Researcher: This site sets a run of glutamates beside a patch of isoleucine, valine and leucine, so a binder has to deal with charged and oily surfaces together. The target is a B box-type domain-containing protein from Thermoprotei, possibly a single domain of it, and the binder is a nanobody.

The target sequence is: MGKKNAKCEICEELEAVHICKICGRCVCSEHFNAKRRICVVCEESLCEICRKYLAIGSCTKCGRIVCEKCSRQLDPVRLVCILCYGK

The starting nanobody is: EVQLVESGGGVVQPGRSLRLSCAASGFLSRIYRMHWVRQAPGKGLEWIGNILGKRYIKYNPSLKSLVTISRDDSTNTLYLQMNSLRAEDTAIYYCARSTYNYDSDGYYYELDSWGKGTLVTVSS

Modelled complex:
Amino acid sequence: MGKKNAKCEICEELEAVHICKICGRCVCSEHFNAKRRICVVCEESLCEICRKYLAIGSCTKCGRIVCEKCSRQLDPVRLVCILCYGK
Amino acid sequence: EVQLVESGGGVVQPGRSLRLSCAASGFLSRIYRMHWVRQAPGKGLEWIGNILGKRYIKYNPSLKSLVTISRDDSTNTLYLQMNSLRAEDTAIYYCARSTYNYDSDGYYYELDSWGKGTLVTVSS
Repeated sequence: MGKKNAKCEICEELEAVHICKICGRCVCSEHFNAKRRICVVCEESLCEICRKYLAIGSCTKCGRIVCEKCSRQLDPVRLVCILCYGK
Repeated sequence: EVQLVESGGGVVQPGRSLRLSCAASGFLSRIYRMHWVRQAPGKGLEWIGNILGKRYIKYNPSLKSLVTISRDDSTNTLYLQMNSLRAEDTAIYYCARSTYNYDSDGYYYELDSWGKGTLVTVSS
């Protein structure tokens, strides 16, 4: 062994034993979703429509956090999700 | 381009409360650990606390009872609520983004993006 025990990048208390496939954080088992192989921070930030990619913002009509594919940019600061767009 | 812009500073009487804002652009702030730091006149930087996501929040123990950090994802904005302000709380308040780094001595935060700060003056 030669390397120091890494602490979880989320809680900073428990040993990091997993790597998030989205953000690359090293995290403990308590802050990792093993089925999705992602950390809880990324899981909480997934697009609410597709659940596949990280959200880039929230829909101005319904409040869902949505990824690029599931949204349309109305102007430089406002997004609308594909479920609300054109309705 | 990553930008952080603090606002909400000003002159406030002792004992009052104040909420500062940090508007983030160019990145999704909820996936980074974001910090509040202050610098009183003639003094070094004092770490106030940080937030990761919506609920992983840590505070400087000496300030924990006086401050609350929160985030609004719809506006990509951080907040610092400060209560019962005193003259020693006069400072420039900064928000900053960190990455988690590693070297032979262990893990540490590297603050890689900073705002220009907002001045809070507590005076009667």

How do they meet?

Modeller: Every structure and every effect on binding we discuss is computed, not measured. Numbering runs sequentially along each chain, with no antibody scheme. The nanobody's CDR1 lies against target R25, E44, A55 and I65. CDR2 spans the target loop around I10 and the helical residues V40, V41 and E44, while CDR3 faces target E9 and E12. Each design is compared with the best so far, the parent sequence.

Researcher: What does Y to N at position 100, in CDR3, do?

Modeller: It is predicted to stabilize the complex. Y100 rests against target E9, whereas the smaller asparagine only grazes target E9 and R25, and binder Y107 loses its contact with target A6. These contacts don't explain the gain. N100 joins the parent sequence.

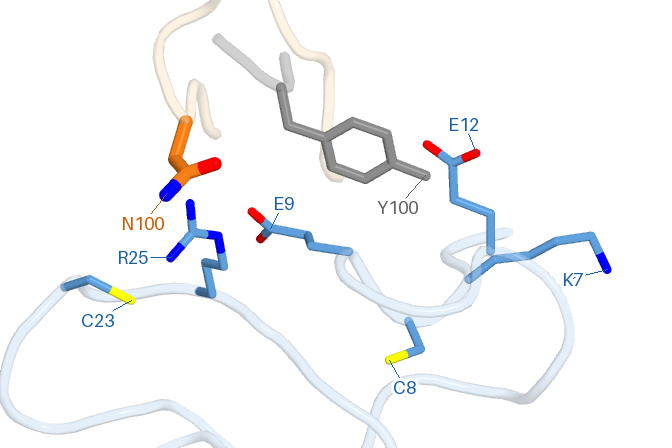
Y to N at position 100 near target E9 and R25, with the old side chain gray, the new one orange and target residues blue. These views use one predicted model apiece and draw its polar contacts as dashes; some don't hold up in repeat predictions, and the text doesn't count them.

Researcher: And I to K at position 31, in CDR1?

Modeller: Computed binding goes down sharply. I31 makes a backbone hydrogen bond to target R25, but with lysine the nanobody has no reliable placement. The neighbourhood includes target V41 and L54, so burying a charge there is a plausible cost. Isoleucine stays.

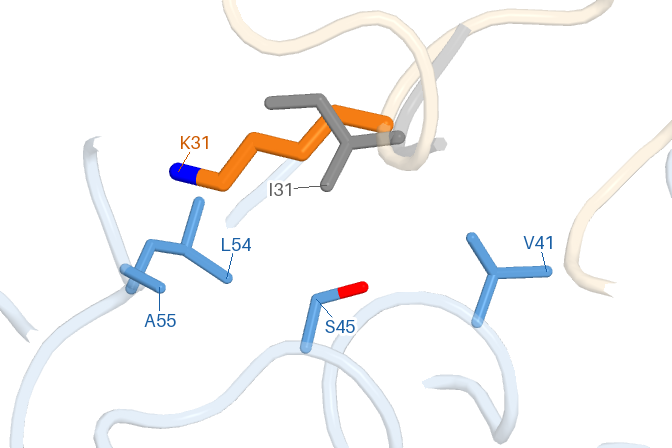
I to K at position 31, overlaid on the earlier design's pose, with target V41, S45, L54 and A55.

Researcher: How does L to E at position 52, in CDR2, fare?

Modeller: That swap is predicted to be severely damaging. L52 nestles against target I10 and V41, and the glutamate design has no dependable pose. A carboxylate would presumably give up water there without finding a polar partner in either side chain. The parent sequence keeps leucine.

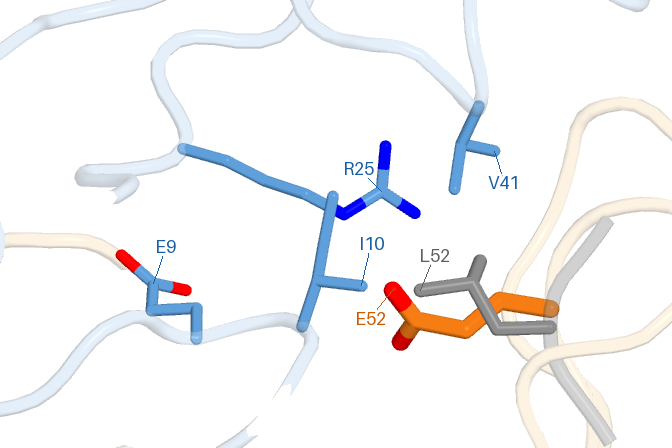
L to E at position 52, with target E9, I10, R25 and V41.

Researcher: What about R to D at position 33, in CDR1?

Modeller: It is expected to reduce affinity greatly. R33 hydrogen-bonds to the backbone of target E9 and I10 and forms a salt bridge with target E12. The aspartate design cannot be placed with confidence. Aspartate is short, cannot donate those hydrogen bonds and would probably be repelled by this acidic loop, so R33 remains.

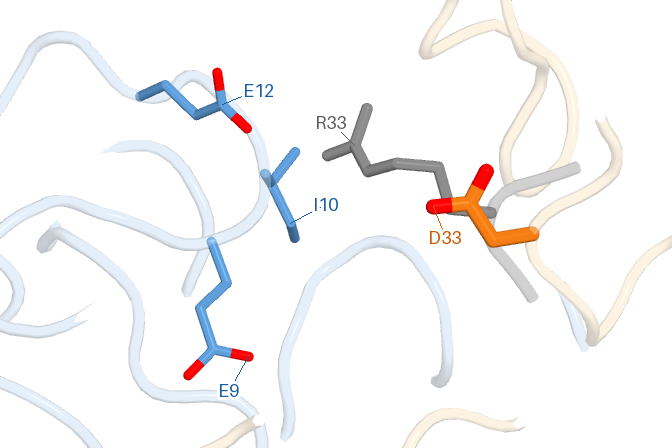
R to D at position 33, with target E9, I10 and E12.

Researcher: What comes of I to L at position 31?

Modeller: Computed binding goes up. The backbone hydrogen bond to target R25 persists, and leucine adds packing against target S45 and L54. Elsewhere, binder Y107 gains a hydrogen bond to target E12. Leucine branches one carbon farther from the backbone than isoleucine, which may put its methyl groups closer to this surface. L31 is carried forward alongside N100.

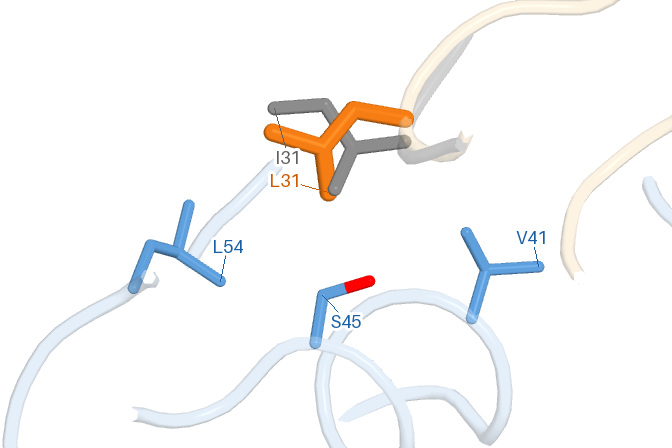
I to L at position 31, with target V41, S45 and L54.

Researcher: And N to S at position 100?

Modeller: It is predicted to be tolerated, with little change either way. In the current parent sequence, N100 both touches and hydrogen-bonds to target E9. Serine keeps the contact without the bond, suggesting that this bond adds little over what water can supply. N100 stays.

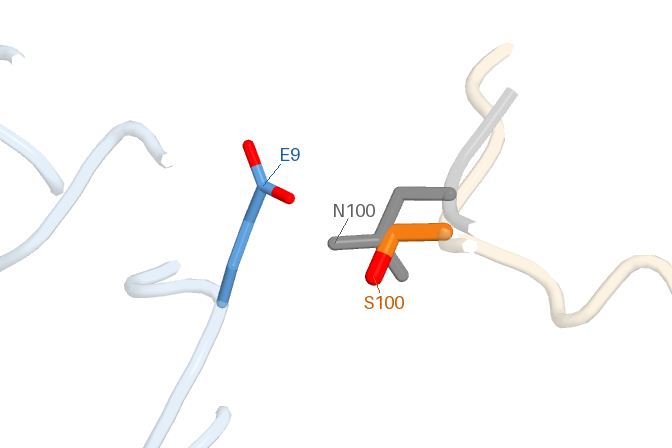
N to S at position 100, beside target E9.

Researcher: What happens with R to I at position 33?

Modeller: This is predicted to destabilize the complex badly, and it is dropped. Isoleucine makes no lasting target contact, so arginine's hydrogen bonds and salt bridge are gone. Binder Y107 also loses its hydrogen bond to target E12, and binder Y109 its packing there, although binder Y56 gains contact with target V41. Since a neutral replacement suffers as well as an acidic one, arginine's own interactions appear to matter.

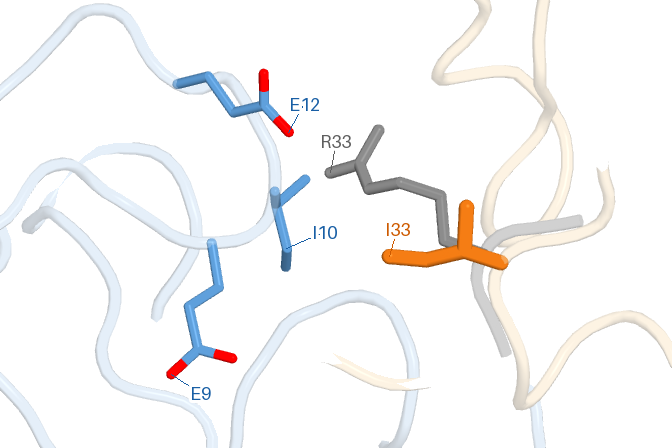
R to I at position 33, with target E9, I10 and E12.

Researcher: How about L to D at position 31?

Modeller: Computed binding falls steeply. Leucine lies against target S45 and L54, while aspartate leaves no trustworthy pose to inspect. As with lysine, the likely difficulty is a charge on a largely nonpolar patch, even with target R25 nearby. L31 is retained.

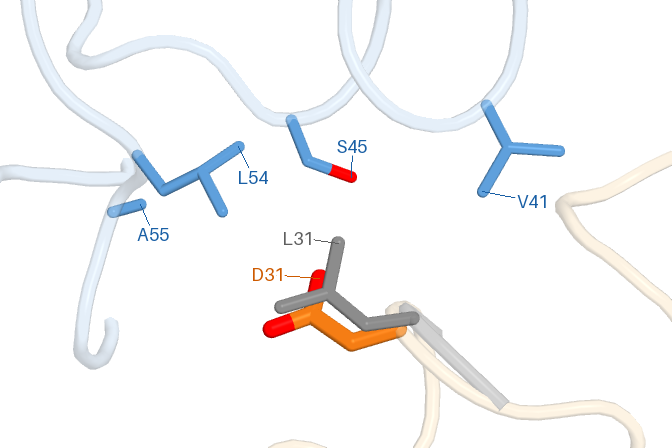
L to D at position 31, overlaid on the earlier design's pose, with target V41, S45, L54 and A55.

Researcher: What does Y to W at position 102, in CDR3, give?

Modeller: Predicted affinity is about the same. Y102 only brushes target E9, and tryptophan instead leans on target K3. An indole ring can lie along a lysine's hydrocarbon stem, but this loop contact seems to bring no net benefit. Tyrosine stays.

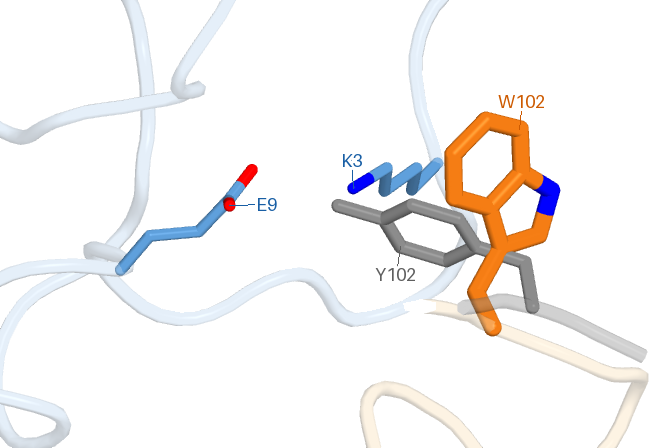
Y to W at position 102, with target K3 and E9.

Researcher: And R to N at position 55, in CDR2?

Modeller: The swap is predicted to be roughly neutral. Arginine's salt bridge to target E44 disappears, and asparagine finds no steady partner. However, binder K54 gains a backbone hydrogen bond to that glutamate, and binder R30 gains packing against target S45. These may compensate, or the bridge may be worth little in water. The parent sequence is unchanged.

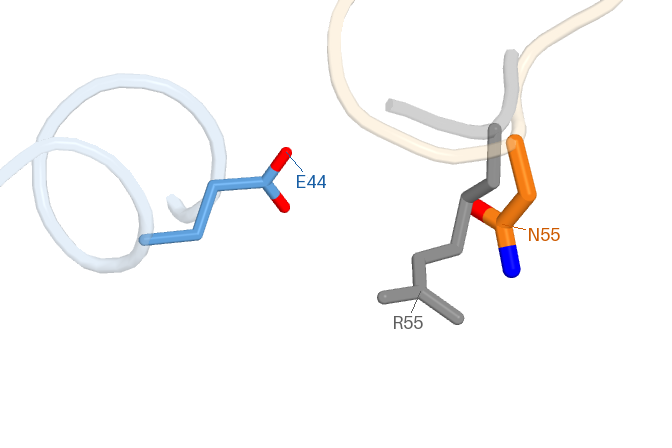
R to N at position 55, with target E44.

Researcher: What about Y to H at position 109, in CDR3?

Modeller: It is expected to reduce affinity. Y109 lies against target E12 and hydrogen-bonds to it, while the shorter histidine holds no consistent contact. Binder R33 also loses its salt bridge to target E12, and binder N100 loses its hold on target E9. Tyrosine may therefore help organize its neighbours around the acidic loop, and it is kept.

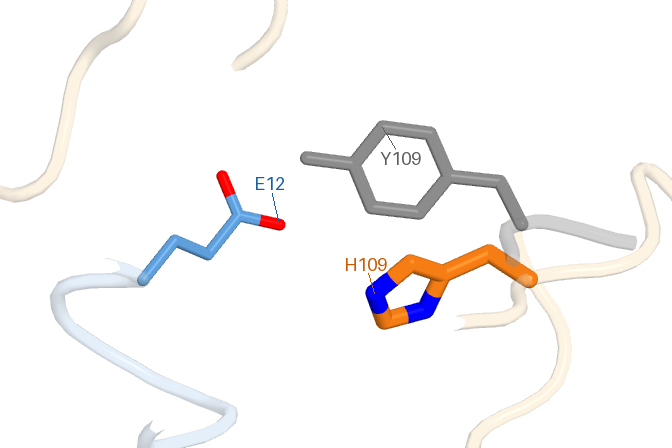
Y to H at position 109, with target E12.

Researcher: And L to F at position 111, also in CDR3?

Modeller: That one is expected to enhance affinity. Neither residue has a persistent contact with the target, so the interface offers no direct explanation. The ring might support the conformation of CDR3, but that is conjecture. F111 enters the parent sequence with L31 and N100.

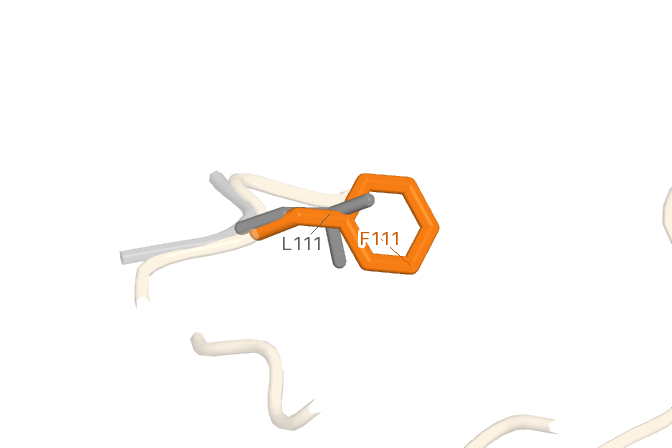
L to F at position 111, with no target residue close enough to be drawn.

Researcher: In that background, what does L to I at position 31 do?

Modeller: Computed binding goes down. Isoleucine preserves the backbone hydrogen bond to target R25 and the contact with target S45, but no longer packs against target L54. This agrees with the earlier comparison of these isomers and suggests that shape matters even at equal size. Leucine stays.

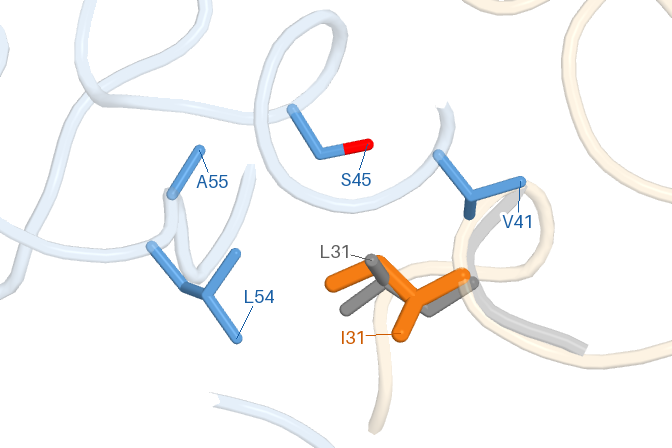
L to I at position 31, with target V41, S45, L54 and A55.

Researcher: And L to F at position 31?

Modeller: Phenylalanine is predicted to be tolerated, about level with leucine. It keeps the backbone bond to target R25 and the packing against target L54, while trading target S45 for C23 and C42. Binder R30 loses its hydrogen bond to target S45. The gains and losses may cancel, and the swap is not adopted.

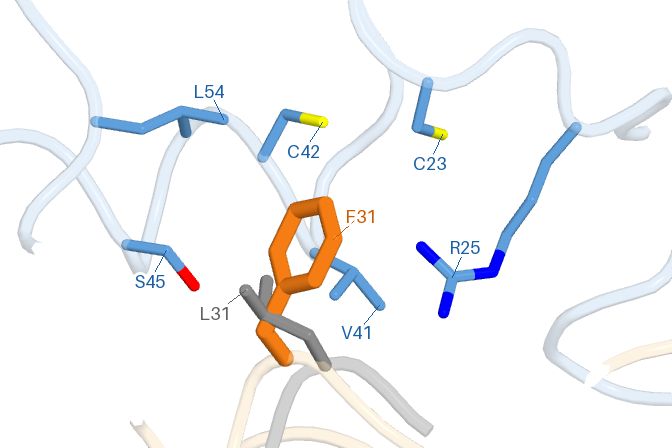
L to F at position 31, with target C23, R25, C42, S45 and L54.

Researcher: How does Y to R at position 107, in CDR3, come out?

Modeller: Computed binding hardly moves. Y107 touches and hydrogen-bonds to target E12, whereas arginine bonds to the backbone of target K7 and lies along target E9. One attachment to this stretch apparently substitutes for another, and no salt bridge appears despite the added positive charge. Y107 remains.

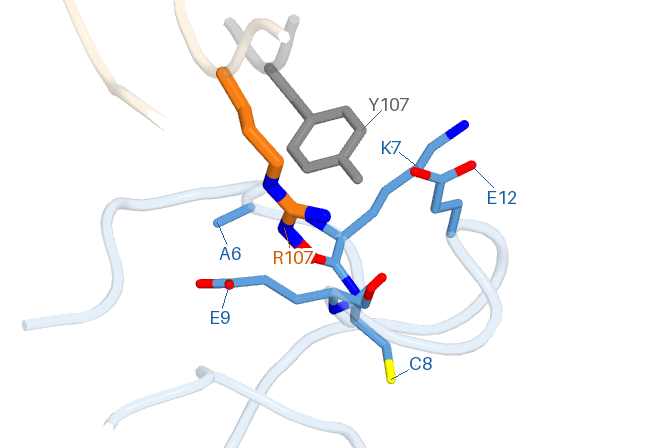
Y to R at position 107, with target K7, E9 and E12.

Researcher: What about L to K at position 31?

Modeller: It is predicted to be highly damaging. In place of leucine's fit against target S45 and L54, there is no convincing bound arrangement. Lysine fares poorly in both backgrounds, which supports the inference that charge is unwelcome here. The parent sequence stands.

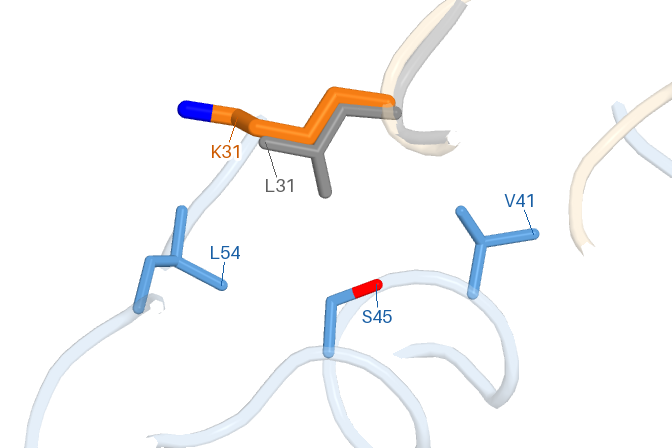
L to K at position 31, overlaid on the earlier design's pose, with target V41, S45 and L54.

Researcher: What follows from K to N at position 58, in CDR2?

Modeller: The swap is predicted to destabilize the complex. K58 hydrogen-bonds to the backbone of target C11 and pairs with target E13 in a salt bridge, while asparagine merely skims target E12. It probably lacks both the reach and the charge for this part of the loop, so lysine is kept.

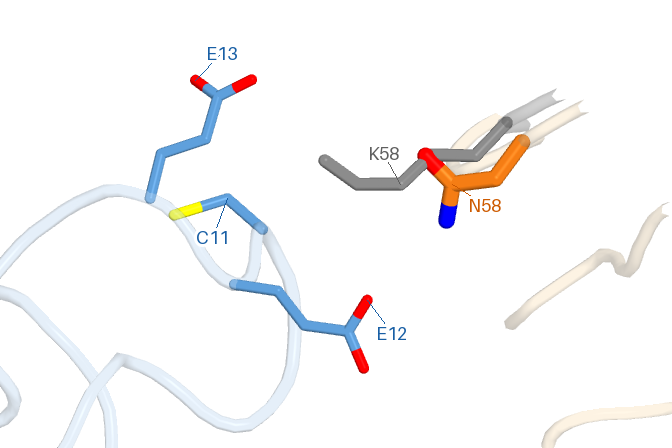
K to N at position 58, with target C11, E12 and E13.

Researcher: And L to W at position 31?

Modeller: Expected affinity drops a long way. No reliable pose emerges, so there are no new contacts to compare with leucine's at target R25, S45 and L54. Given that phenylalanine is accommodated, the larger indole may simply exceed the available room. L31 stays.

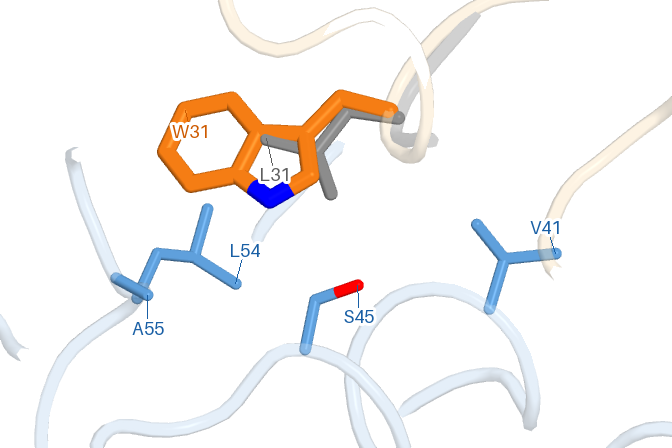
L to W at position 31, overlaid on the earlier design's pose, with target V41, S45, L54 and A55.

Researcher: What does L to I at position 28, in CDR1, do?

Modeller: It is predicted to be damaging. L28 sits against target A55, and isoleucine shifts to target I56. Binder R30 loses its hydrogen bond to the backbone of target E44, and binder L31 its contact with target S45, though binder Y56 picks up target V41. Branching nearer the backbone may nudge CDR1 out of position. Leucine is retained.

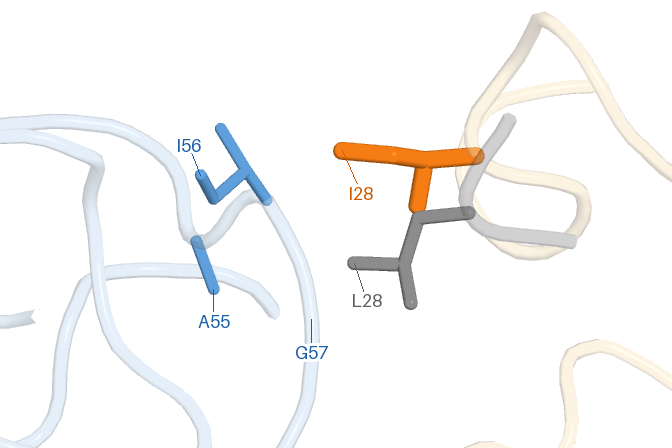
L to I at position 28, with target A55, I56 and G57.

Researcher: Which design comes out best overall?

Modeller: The one combining I to L at position 31, Y to N at position 100 and L to F at position 111. Together these are predicted to be strongly advantageous over the start, and the interface is modelled with confidence.

Its sequence is: EVQLVESGGGVVQPGRSLRLSCAASGFLSRLYRMHWVRQAPGKGLEWIGNILGKRYIKYNPSLKSLVTISRDDSTNTLYLQMNSLRAEDTAIYYCARSTNNYDSDGYYYEFDSWGKGTLVTVSS

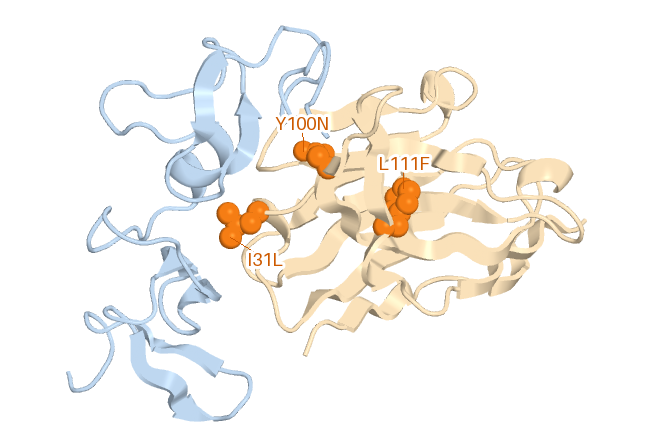
The whole final complex, with the target pale blue, the binder pale orange and the side chains that differ from the start as orange spheres.

Researcher: So what does this target want from a binder?

Modeller: At the target's acidic loop, E9 to E13, the predictions favor long hydrogen-bond donors. Binder R33 and K58 each engage both backbone and a carboxylate, and binder Y109 appears to support that network. Positive charge is not rewarded everywhere, since removing it at binder position 55 or adding it at 107 changes little.

On the nonpolar surface, they favor leucine at binder positions 28, 31 and 52, against target A55, target L54, and target I10 and V41 respectively. Position 31 also accepts phenylalanine. In CDR3 they prefer a small polar residue, asparagine or serine, at 100 and phenylalanine at 111, though the contacts explain neither preference.

They argue against either charge or tryptophan at binder position 31, glutamate at 52, isoleucine at 28 or 31, and replacing R33, K58 or Y109 with shorter side chains that lose their hold on the acidic loop.